# Substitutions in a minibinder against a DUF5655 domain-containing protein

The target was a DUF5655 domain-containing protein.

Target sequence: MEKQINDYIEKQKSPQKEIIQKIRKIFKKTLPNCEEKMRWGVITFGAGKFYLAAMKNRVHVGFAITGLNKDEVGLFEGTGKTMRHIKISKLEDIDQEKLAKLIEIVNKKTICESC

Starting binder sequence: GRSLTVDVDGETVTVDPNSSVEVTTDDGDVVDVAYADDEVAIDVTDPDGTTETFFIFLENPEANEPFANEDGSWTVTAKSGTTVTVTVNEDDNQ

A model of the two together, with the target as the first chain:
């Protein structure tokens, strides 16, 4: 429900709030039909293929990695076997073109129930 | 960075930052706990190969609220009944 997502965003401190708003727009532009809902206490896209989580001083953007090759997995941070992430600390650190490309790679290689 | 104590159905293990551990329960569930960047990913795979994923975001207490215990730990419960409890060890940072 969009109300739950808006409530999540409105609770966040700056700059995490603004970072999340910008990244959410990038997701909607890149995957215009992808499901967006609250899951795991954070915003998720694509039936959990992606998440968008505010942290204390940064934002984590999560990505499913099952089905990616070794070079593609290396684009992400973390130690997870099923999901990894990238960290974004400032609005100016958002590379829209790079982020959209990562979203496309993951979406192509996994099944999205709502995209 | 702080280490974690992870309890899987009564069996405890320590997970250091930037690592993962795997625990197999008596009922055949395989629990993988991956810990990096203050994010804990918990994958519970049953004997049929079906995986449930849970997250604990250590620096975002609102995200963790559904799993939060009164003592500051967090517990997730898989459909199989397997429980995983995560506690942050506060004296581990050197």
């Amino acid at each position: 429900m969009e109300k739950q997502i808006n409530d999540y965003i409105e609770k966040q401190k700056s700059p995490q709030k603004e970072i999340i708003q910008k990244i959410r727009k990038i997701f909607k532009k890149t995957l215009p039909n992808c499901e967006e809902k609250m899951r795991w206490g954070v915003i998720t896209f694509g039936a959990g293929k992606f998440y968008l989580a505010a942290m204390k001083n940064r934002v984590h953007v999560g990505f499913a990695i099952t089905g990616l090759n070794k070079d593609e997995v290396g684009l992400f941070e973390g130690t997870g076997k099923t999901m990894r992430h990238i960290k974004i600390s400032k609005l100016e650190d958002i590379d829209q073109e790079k982020l959209a490309k990562l979203i496309e790679i993951v979406n192509k290689k996994t099944i999205c129930e709502s995209c | 960075g702080r280490s974690l104590t992870v309890d899987v159905d009564g069996e405890t293990v320590t997970v250091d930052p930037n690592s993962s551990v795997e625990v197999t329960t008596d009922d055949g569930d395989v629990v993988d706990v991956a810990y990096a960047d203050d994010e804990v990913a918990i994958d519970v795979t049953d004997p049929d190969g079906t995986t449930e994923t849970f997250f604990i975001f250590l620096e975002n207490p609102e995200a963790n609220e559904p799993f939060a215990n009164e003592d500051g730990s967090w517990t997730v419960t898989a459909k199989s009944g397997t429980t995983v409890t995560v506690t942050v060890n506060e004296d581990d940072n050197q």

All structures and binding outcomes described here were computed by a predictive model, not measured.

## The binder's strands and the loop after strand 6

The first variant carried p.Phe57Asp, in strand 6, and ranked far worse than the starting design, which remained the reference. Phe57 had rested against target Val42, Tyr51, Ala53 and Met55, whereas the aspartate variant could not be placed reliably on the target. A short, charged side chain probably left this hydrophobic patch unfilled and was costly to withdraw from water.

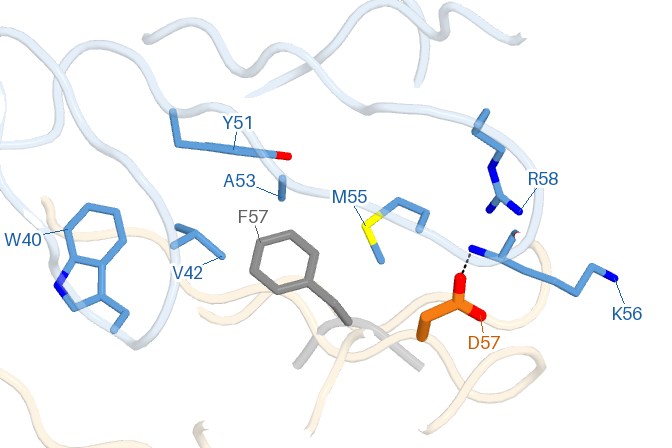
The site of p.Phe57Asp, with the old side chain in gray, the new one in orange, and target residues including Val42, Tyr51, Ala53 and Met55 in blue. Here and below, any dashes link polar atoms that lie close in one sampled model; the text counts only contacts that most of the models share.

In the loop after strand 6, p.Glu59Gln left predicted binding about the same, and the reference stood. Glu59 had lain against target Lys56 and formed a salt bridge with target Arg58. Glutamine touched target Met55 and Lys56 and hydrogen-bonded to Arg58 and the Lys56 backbone, which may have made up for the lost charge pairing.

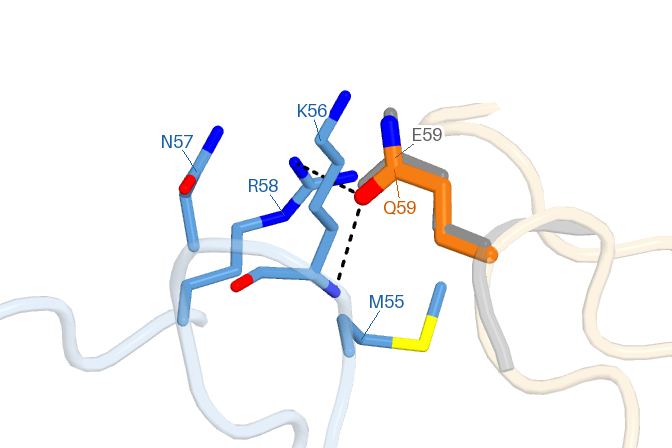
The p.Glu59Gln substitution beside target Met55, Lys56 and Arg58.

The strand 4 variant p.Ala36Leu ranked about level with the reference and was not kept. Alanine had contacted target Gly78, and leucine reached target Thr79 as well. Elsewhere, contacts were both gained and lost, so extra bulk against this target loop brought no evident net benefit.

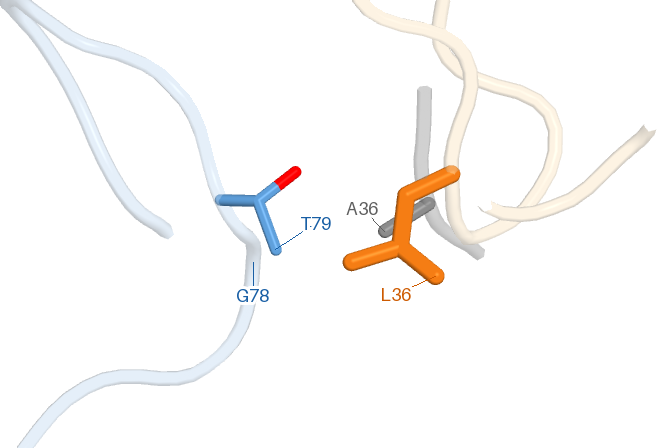
The p.Ala36Leu substitution with target Gly78 and Thr79.

With p.Glu39Lys, in strand 5, the binder was predicted to bind far more weakly, and the variant was dropped. Glu39 had hydrogen-bonded to target Tyr51 and His60 and leaned on Tyr51 and His85. Lysine made only a hydrogen bond to target His85, while binder Ser19, Ala34 and Ala36 lost their contacts with target Gly78 and Thr79. This cluster of polar rings apparently suited a carboxylate much better than a long, positive side chain.

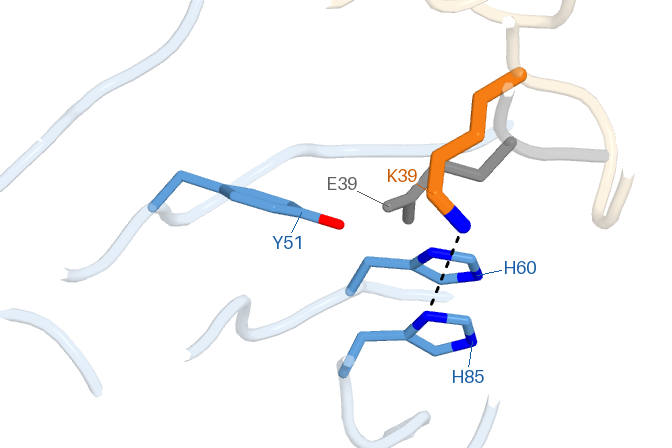
The p.Glu39Lys substitution among target Tyr51, His60 and His85.

The loop substitution p.Glu59Arg was predicted to boost binding, and this variant became the reference. The salt bridge to target Arg58 gave way to a hydrogen bond between the backbones of binder Arg59 and target Lys56. Binder Glu39 also gained packing against target His60 and a hydrogen bond to His85, although binder Ser19 lost its bond to target Thr79. Since the new contacts did not use the arginine side chain, the benefit may have come from a small resettling of the interface.

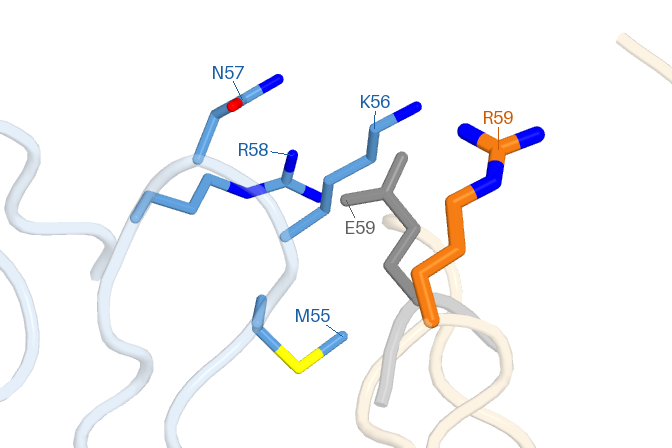
The p.Glu59Arg substitution near target Met55, Lys56 and Arg58.

In strand 6, p.Phe54Ala ranked worse than the new reference and was set aside. Both phenylalanine and alanine only grazed target Trp40. A salt bridge between binder Glu62 and target Lys11 disappeared, but the contacts at the substituted position did not explain the result.

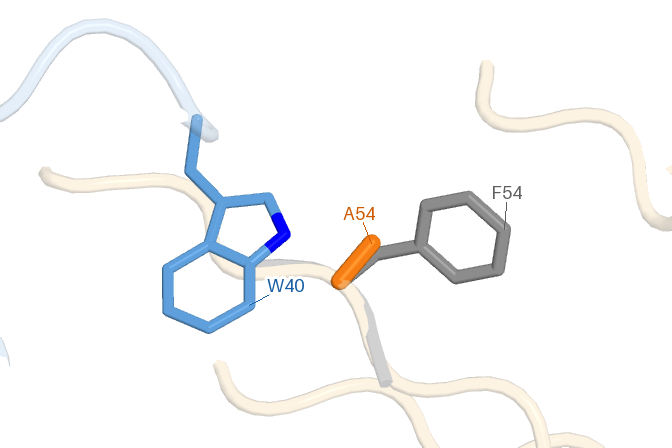
The p.Phe54Ala substitution next to target Trp40.

The variant carrying p.Ala63Asn, in the loop after strand 6, was predicted to bind more tightly and took over as the reference, retaining Arg59. Alanine had made only glancing contact with target Trp40, Gly41 and Val42. Asparagine hydrogen-bonded to the backbone of target Ala54, and binder Thr53 gained a hydrogen bond to target Thr82. The amide plausibly anchored the loop in a way that a methyl group could not.

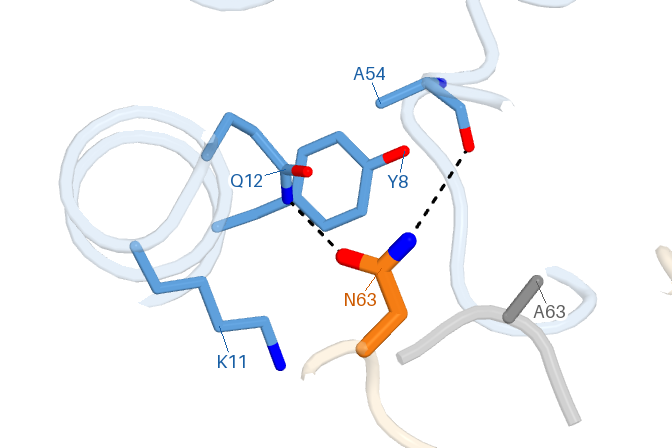
The p.Ala63Asn substitution with target Tyr8, Lys11, Gln12 and Ala54, the old binder superimposed on the new pose.

## Across the sheet and its flanking loops

Together, p.Asn18Asp in strand 3, p.Phe54Ala in strand 6 and p.Arg59Asp in the following loop made no appreciable difference to predicted binding, and the reference was unchanged. Binder position 18 had no lasting target contact with either residue, and position 54 stayed at the fringe of target Trp40. Arg59 had only brushed target Lys56 in this reference, whereas Asp59 lay against Met55 and Lys56 and formed a salt bridge with Arg58. Small opposing effects among the substitutions could not be excluded.

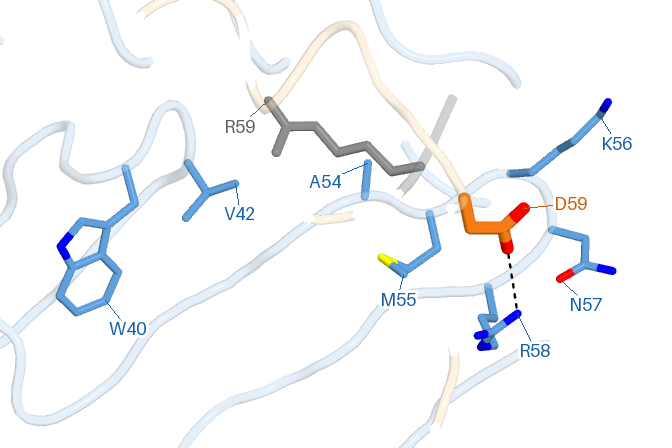
The p.Arg59Asp substitution with target residues including Met55, Lys56 and Arg58.

A variant combining p.Asn18His, p.Ala41Ile and p.Phe55Tyr, in strands 3, 5 and 6, ranked far worse and was discarded. It yielded no dependable binding geometry. In the reference, Phe55 had nestled against target Trp40, Tyr51 and Met83, Ala41 had skimmed target Gly80, and Asn18 had no steady partner. A hydroxyl in the hydrophobic patch or a branched side chain close to the target loop could each have disturbed the fit, but neither was tested alone.

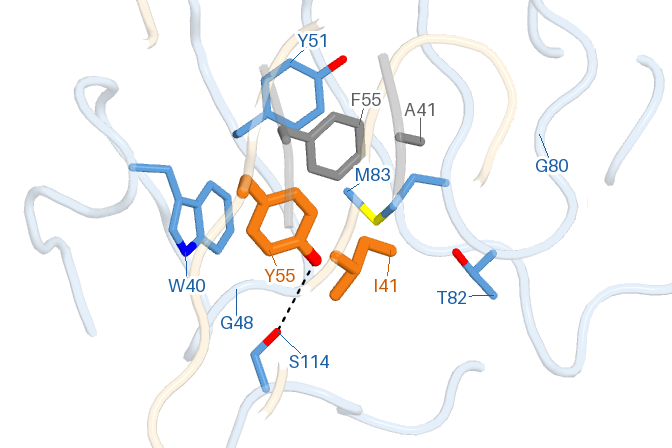
The p.Phe55Tyr and p.Ala41Ile substitutions with target residues including Trp40, Tyr51, Gly80 and Met83.

The combination of p.Tyr35Asn in strand 4 with the loop substitutions p.Asp37Trp and p.Asn63Val was predicted to diminish binding greatly and was not kept. The modelled complex was too uncertain to read new contacts from. Asp37 had formed a salt bridge with target Lys87 and a hydrogen bond with His85, Asn63 had bonded to the target Ala54 backbone, and Tyr35 had hardly reached target Thr79. Losing both polar anchors was a likely cause, though the share of each substitution was unknown.

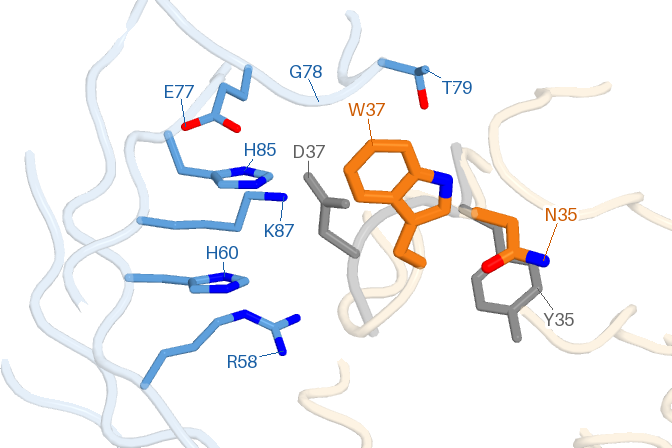
The p.Asp37Trp and p.Tyr35Asn substitutions, overlaid on the earlier design's pose, with target Arg58, Thr79, His85 and Lys87.

On its own, p.Leu58Asn, in the loop after strand 6, was predicted to diminish binding, so leucine stayed. Either side chain made only marginal contact with target Met55, and the contacts offered no explanation. Leucine may have helped to shape the binder's own loop.

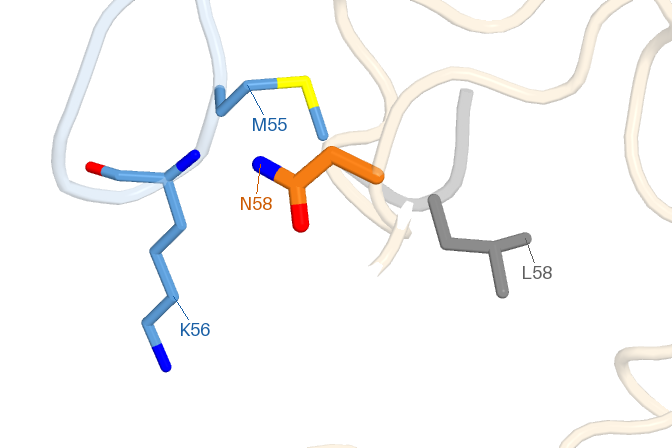
The p.Leu58Asn substitution beside target Met55 and Lys56.

The strand 5 variant p.Asp43Leu ranked far worse and was rejected. Asp43 had sat against target Thr82 and hydrogen-bonded to it, and with leucine no trustworthy bound arrangement emerged. Leucine has a similar branched shape but cannot accept a hydrogen bond, which suggested that this part of the target needed a polar partner.

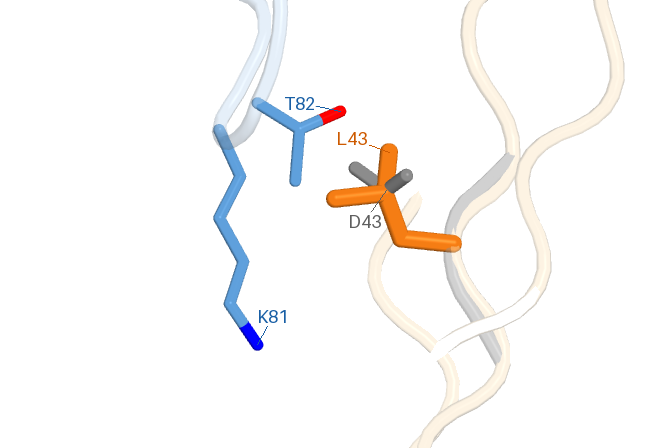
The p.Asp43Leu substitution, overlaid on the earlier design's pose, with target Lys81 and Thr82.

A binder bearing p.Ala34Leu in strand 4, p.Asp38Ser in the next loop and p.Thr51Ser in strand 6 was predicted to bind far more weakly, and the reference held. Its position on the target was unresolved. Asp38 had formed a salt bridge with target Arg58, while Ala34 had lightly touched target Thr79 and Gly80, and Thr51 had just reached target Thr82. The lost charge pair or crowding by leucine could have been responsible, but the effects were not separable.

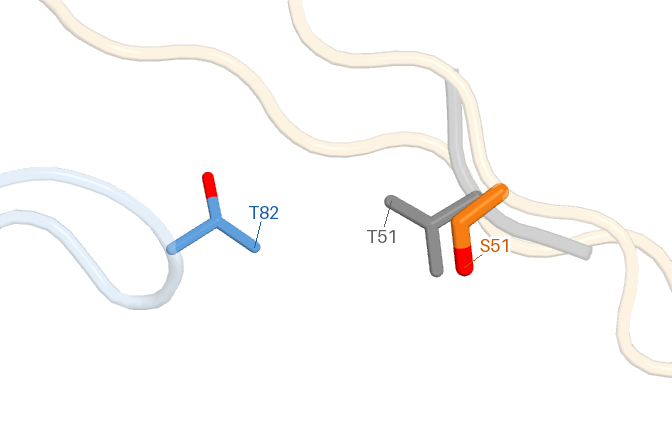
The p.Thr51Ser substitution, overlaid on the earlier design's pose, with target Thr82.

Tried alone again, now in the reference containing Asn63, p.Phe54Ala ranked about the same and was not adopted. As before, neither side chain made much contact with target Trp40. Its earlier cost therefore seemed to depend on the surrounding sequence, or to reflect variation between predictions.

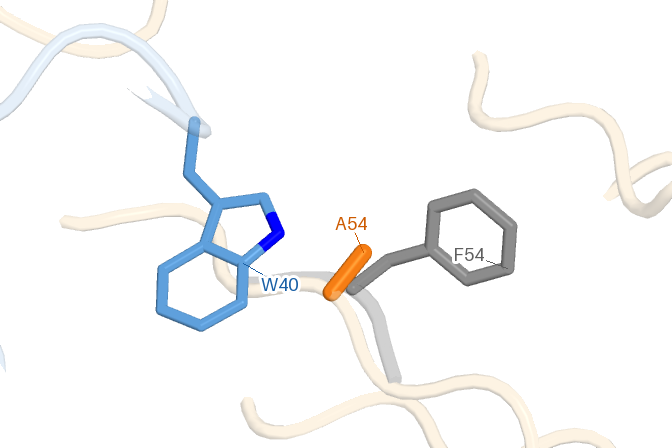
The p.Phe54Ala substitution and target Trp40.

The variant with p.Glu39Pro and p.Ala41Ile in strand 5 and p.Phe57Met in strand 6 ranked far worse and went no further. No reliable complex was obtained. Glu39 had hydrogen-bonded to target Tyr51, His60 and His85, Ala41 had bordered target Gly80, and Phe57 had covered the patch around target Val42 and Ala53. Proline removed the carboxylate and may have distorted the strand, while methionine replaced a flat ring with a flexible chain. Any of the three substitutions could have contributed.

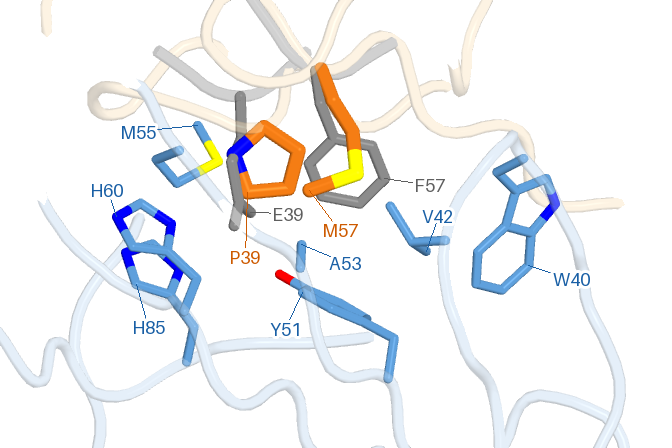
The p.Phe57Met and p.Glu39Pro substitutions, overlaid on the earlier design's pose, with target residues including Val42, Tyr51, His60 and His85.

## Around the target's Lys56 and Lys81 loops

Combining p.Phe54Ala in strand 6 with the loop substitutions p.Arg59Asp and p.Asn60Tyr was predicted to boost binding, and all three entered the reference. Asn60 had only skirted target Gln12, Met55 and Lys56, whereas tyrosine packed against these and target Ala54 and hydrogen-bonded to Gln12. Asp59 replaced arginine's faint contact with packing against target Met55 and Lys56, a hydrogen bond to the Lys56 backbone and a salt bridge to Arg58. Binder position 54 remained peripheral, and binder Glu39 lost some packing.

The same substitutions at positions 54 and 59 had been neutral alongside p.Asn18Asp. That pointed to the broad tyrosine ring as a likely contributor, perhaps in concert with Asp59, although no variant isolated it.

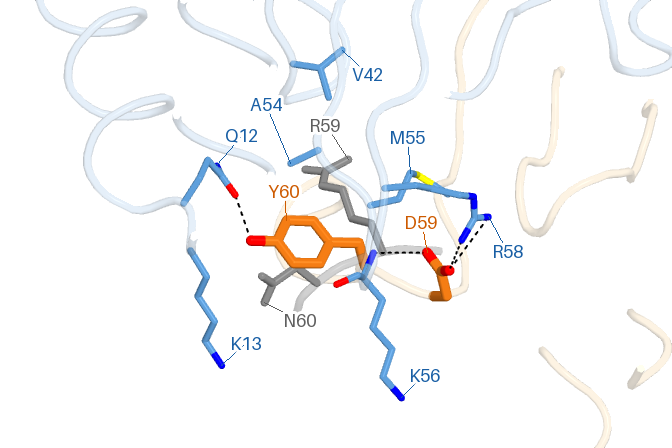
The p.Asn60Tyr and p.Arg59Asp substitutions with target Gln12, Ala54, Met55, Lys56 and Arg58.

In strand 3, p.Glu22Leu ranked worse than this reference, and glutamate was retained. Glu22 had been just within reach of target Lys81, while leucine had no persistent target contact. Binder Thr53 lost its hydrogen bond to target Thr82 and binder Asp59 its packing against target Met55, although binder Glu39 regained packing. A loose attraction between glutamate and lysine may have helped to steady this edge.

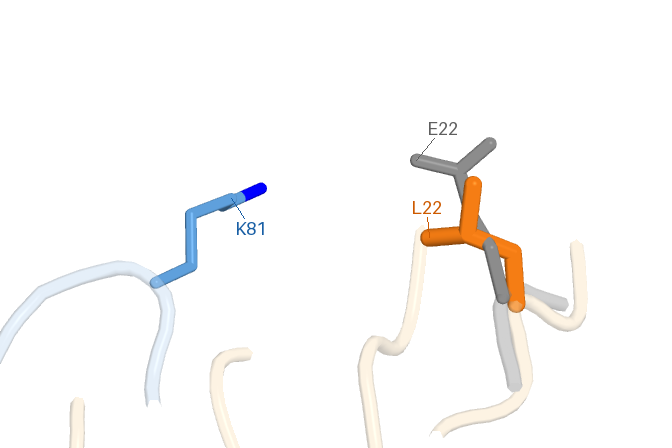
The p.Glu22Leu substitution near target Lys81.

The loop variant p.Asp59Ile was predicted to bind more weakly and was not carried forward. Isoleucine kept the contact with target Met55 but gave up those with Lys56 and the salt bridge to Arg58. The neighbouring binder Tyr60 also lost its hold on target Gln12 and Ala54. A nonpolar side chain branched close to the backbone may thus have both removed polar contacts and displaced its neighbour.

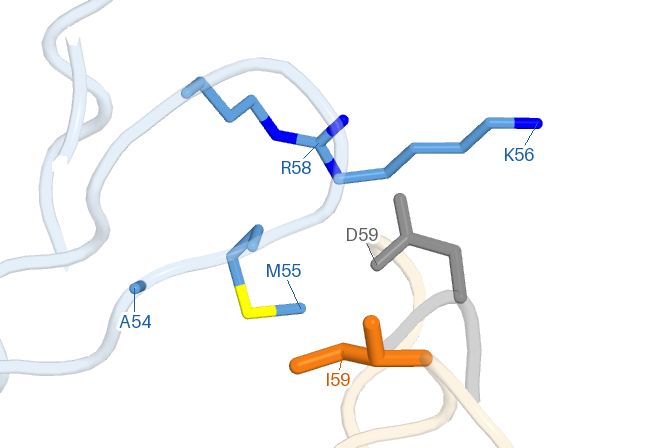
The p.Asp59Ile substitution with target Ala54, Met55, Lys56 and Arg58.

A variant joining the loop substitutions p.Asp37Lys and p.Asp59His to p.Ala41Val in strand 5 ranked far worse, leaving the reference in place. Asp37 and Asp59 had paired with target Lys87 and Arg58, respectively, but neither replacement held a steady contact. The binder shifted on the target, and Val41 grazed target Thr82 where alanine had grazed Gly80. Binder Glu39, Thr53 and Phe57 also lost contacts. Removing acids and adding a lysine opposite a positively charged surface probably disfavored the original pose, though valine may have contributed too.

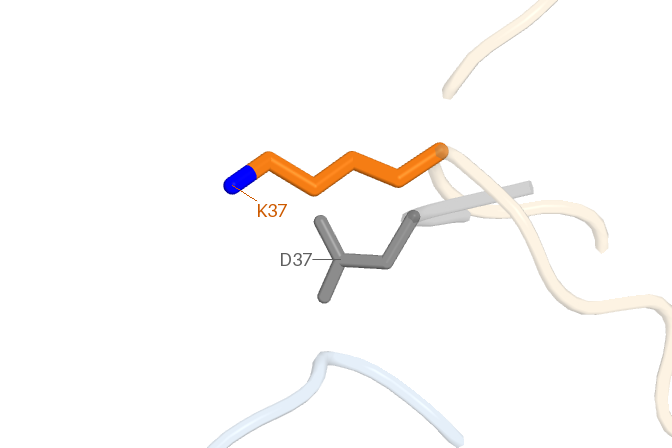
The p.Asp37Lys substitution, with the old binder superimposed on the new pose and no target residue near enough to be drawn.

## The whole interface

The best design overall carried p.Phe54Ala, p.Glu59Asp, p.Asn60Tyr and p.Ala63Asn relative to the start. It ranked far better than the starting design, and its interface was predicted with confidence.

Final binder sequence: GRSLTVDVDGETVTVDPNSSVEVTTDDGDVVDVAYADDEVAIDVTDPDGTTETAFIFLDYPENNEPFANEDGSWTVTAKSGTTVTVTVNEDDNQ

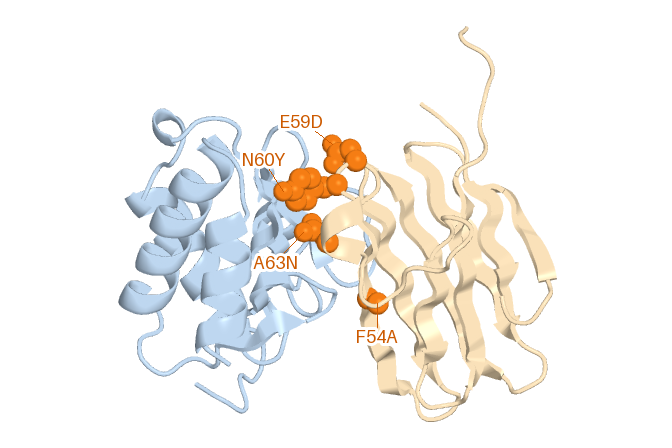
The final complex, with the target in pale blue, the binder in pale orange and the side chains that differ from the start as orange spheres.

The predictions favored an aromatic centre, with binder Phe55 and Phe57 covering target Trp40, Val42, Tyr51, Ala53, Met55 and Met83. Around it they favored acidic binder residues: Asp37 for target His85 and Lys87, Asp38 for target Arg58, Glu39 for target Tyr51 and His60, and Asp43 for target Thr82. Single substitutions supported the importance of Phe57, Glu39 and Asp43, whereas the evidence for Phe55, Asp37 and Asp38 came from contacts and combined changes.

In the binder loop after strand 6, the predictions favored Leu58, an asparagine at 63 able to bond to the target backbone, and a tyrosine at 60 paired with Asp59. Position 59 accepted polar side chains of either charge, but fared worse with isoleucine. The predictions argued against placing a charge in the hydrophobic centre, reversing the charge of Glu39, or exchanging Glu22 or Asp43 for leucine. Larger side chains at binder positions 34 and 41 appeared only in combinations that ranked far worse, so alanine remained the better-supported choice at both.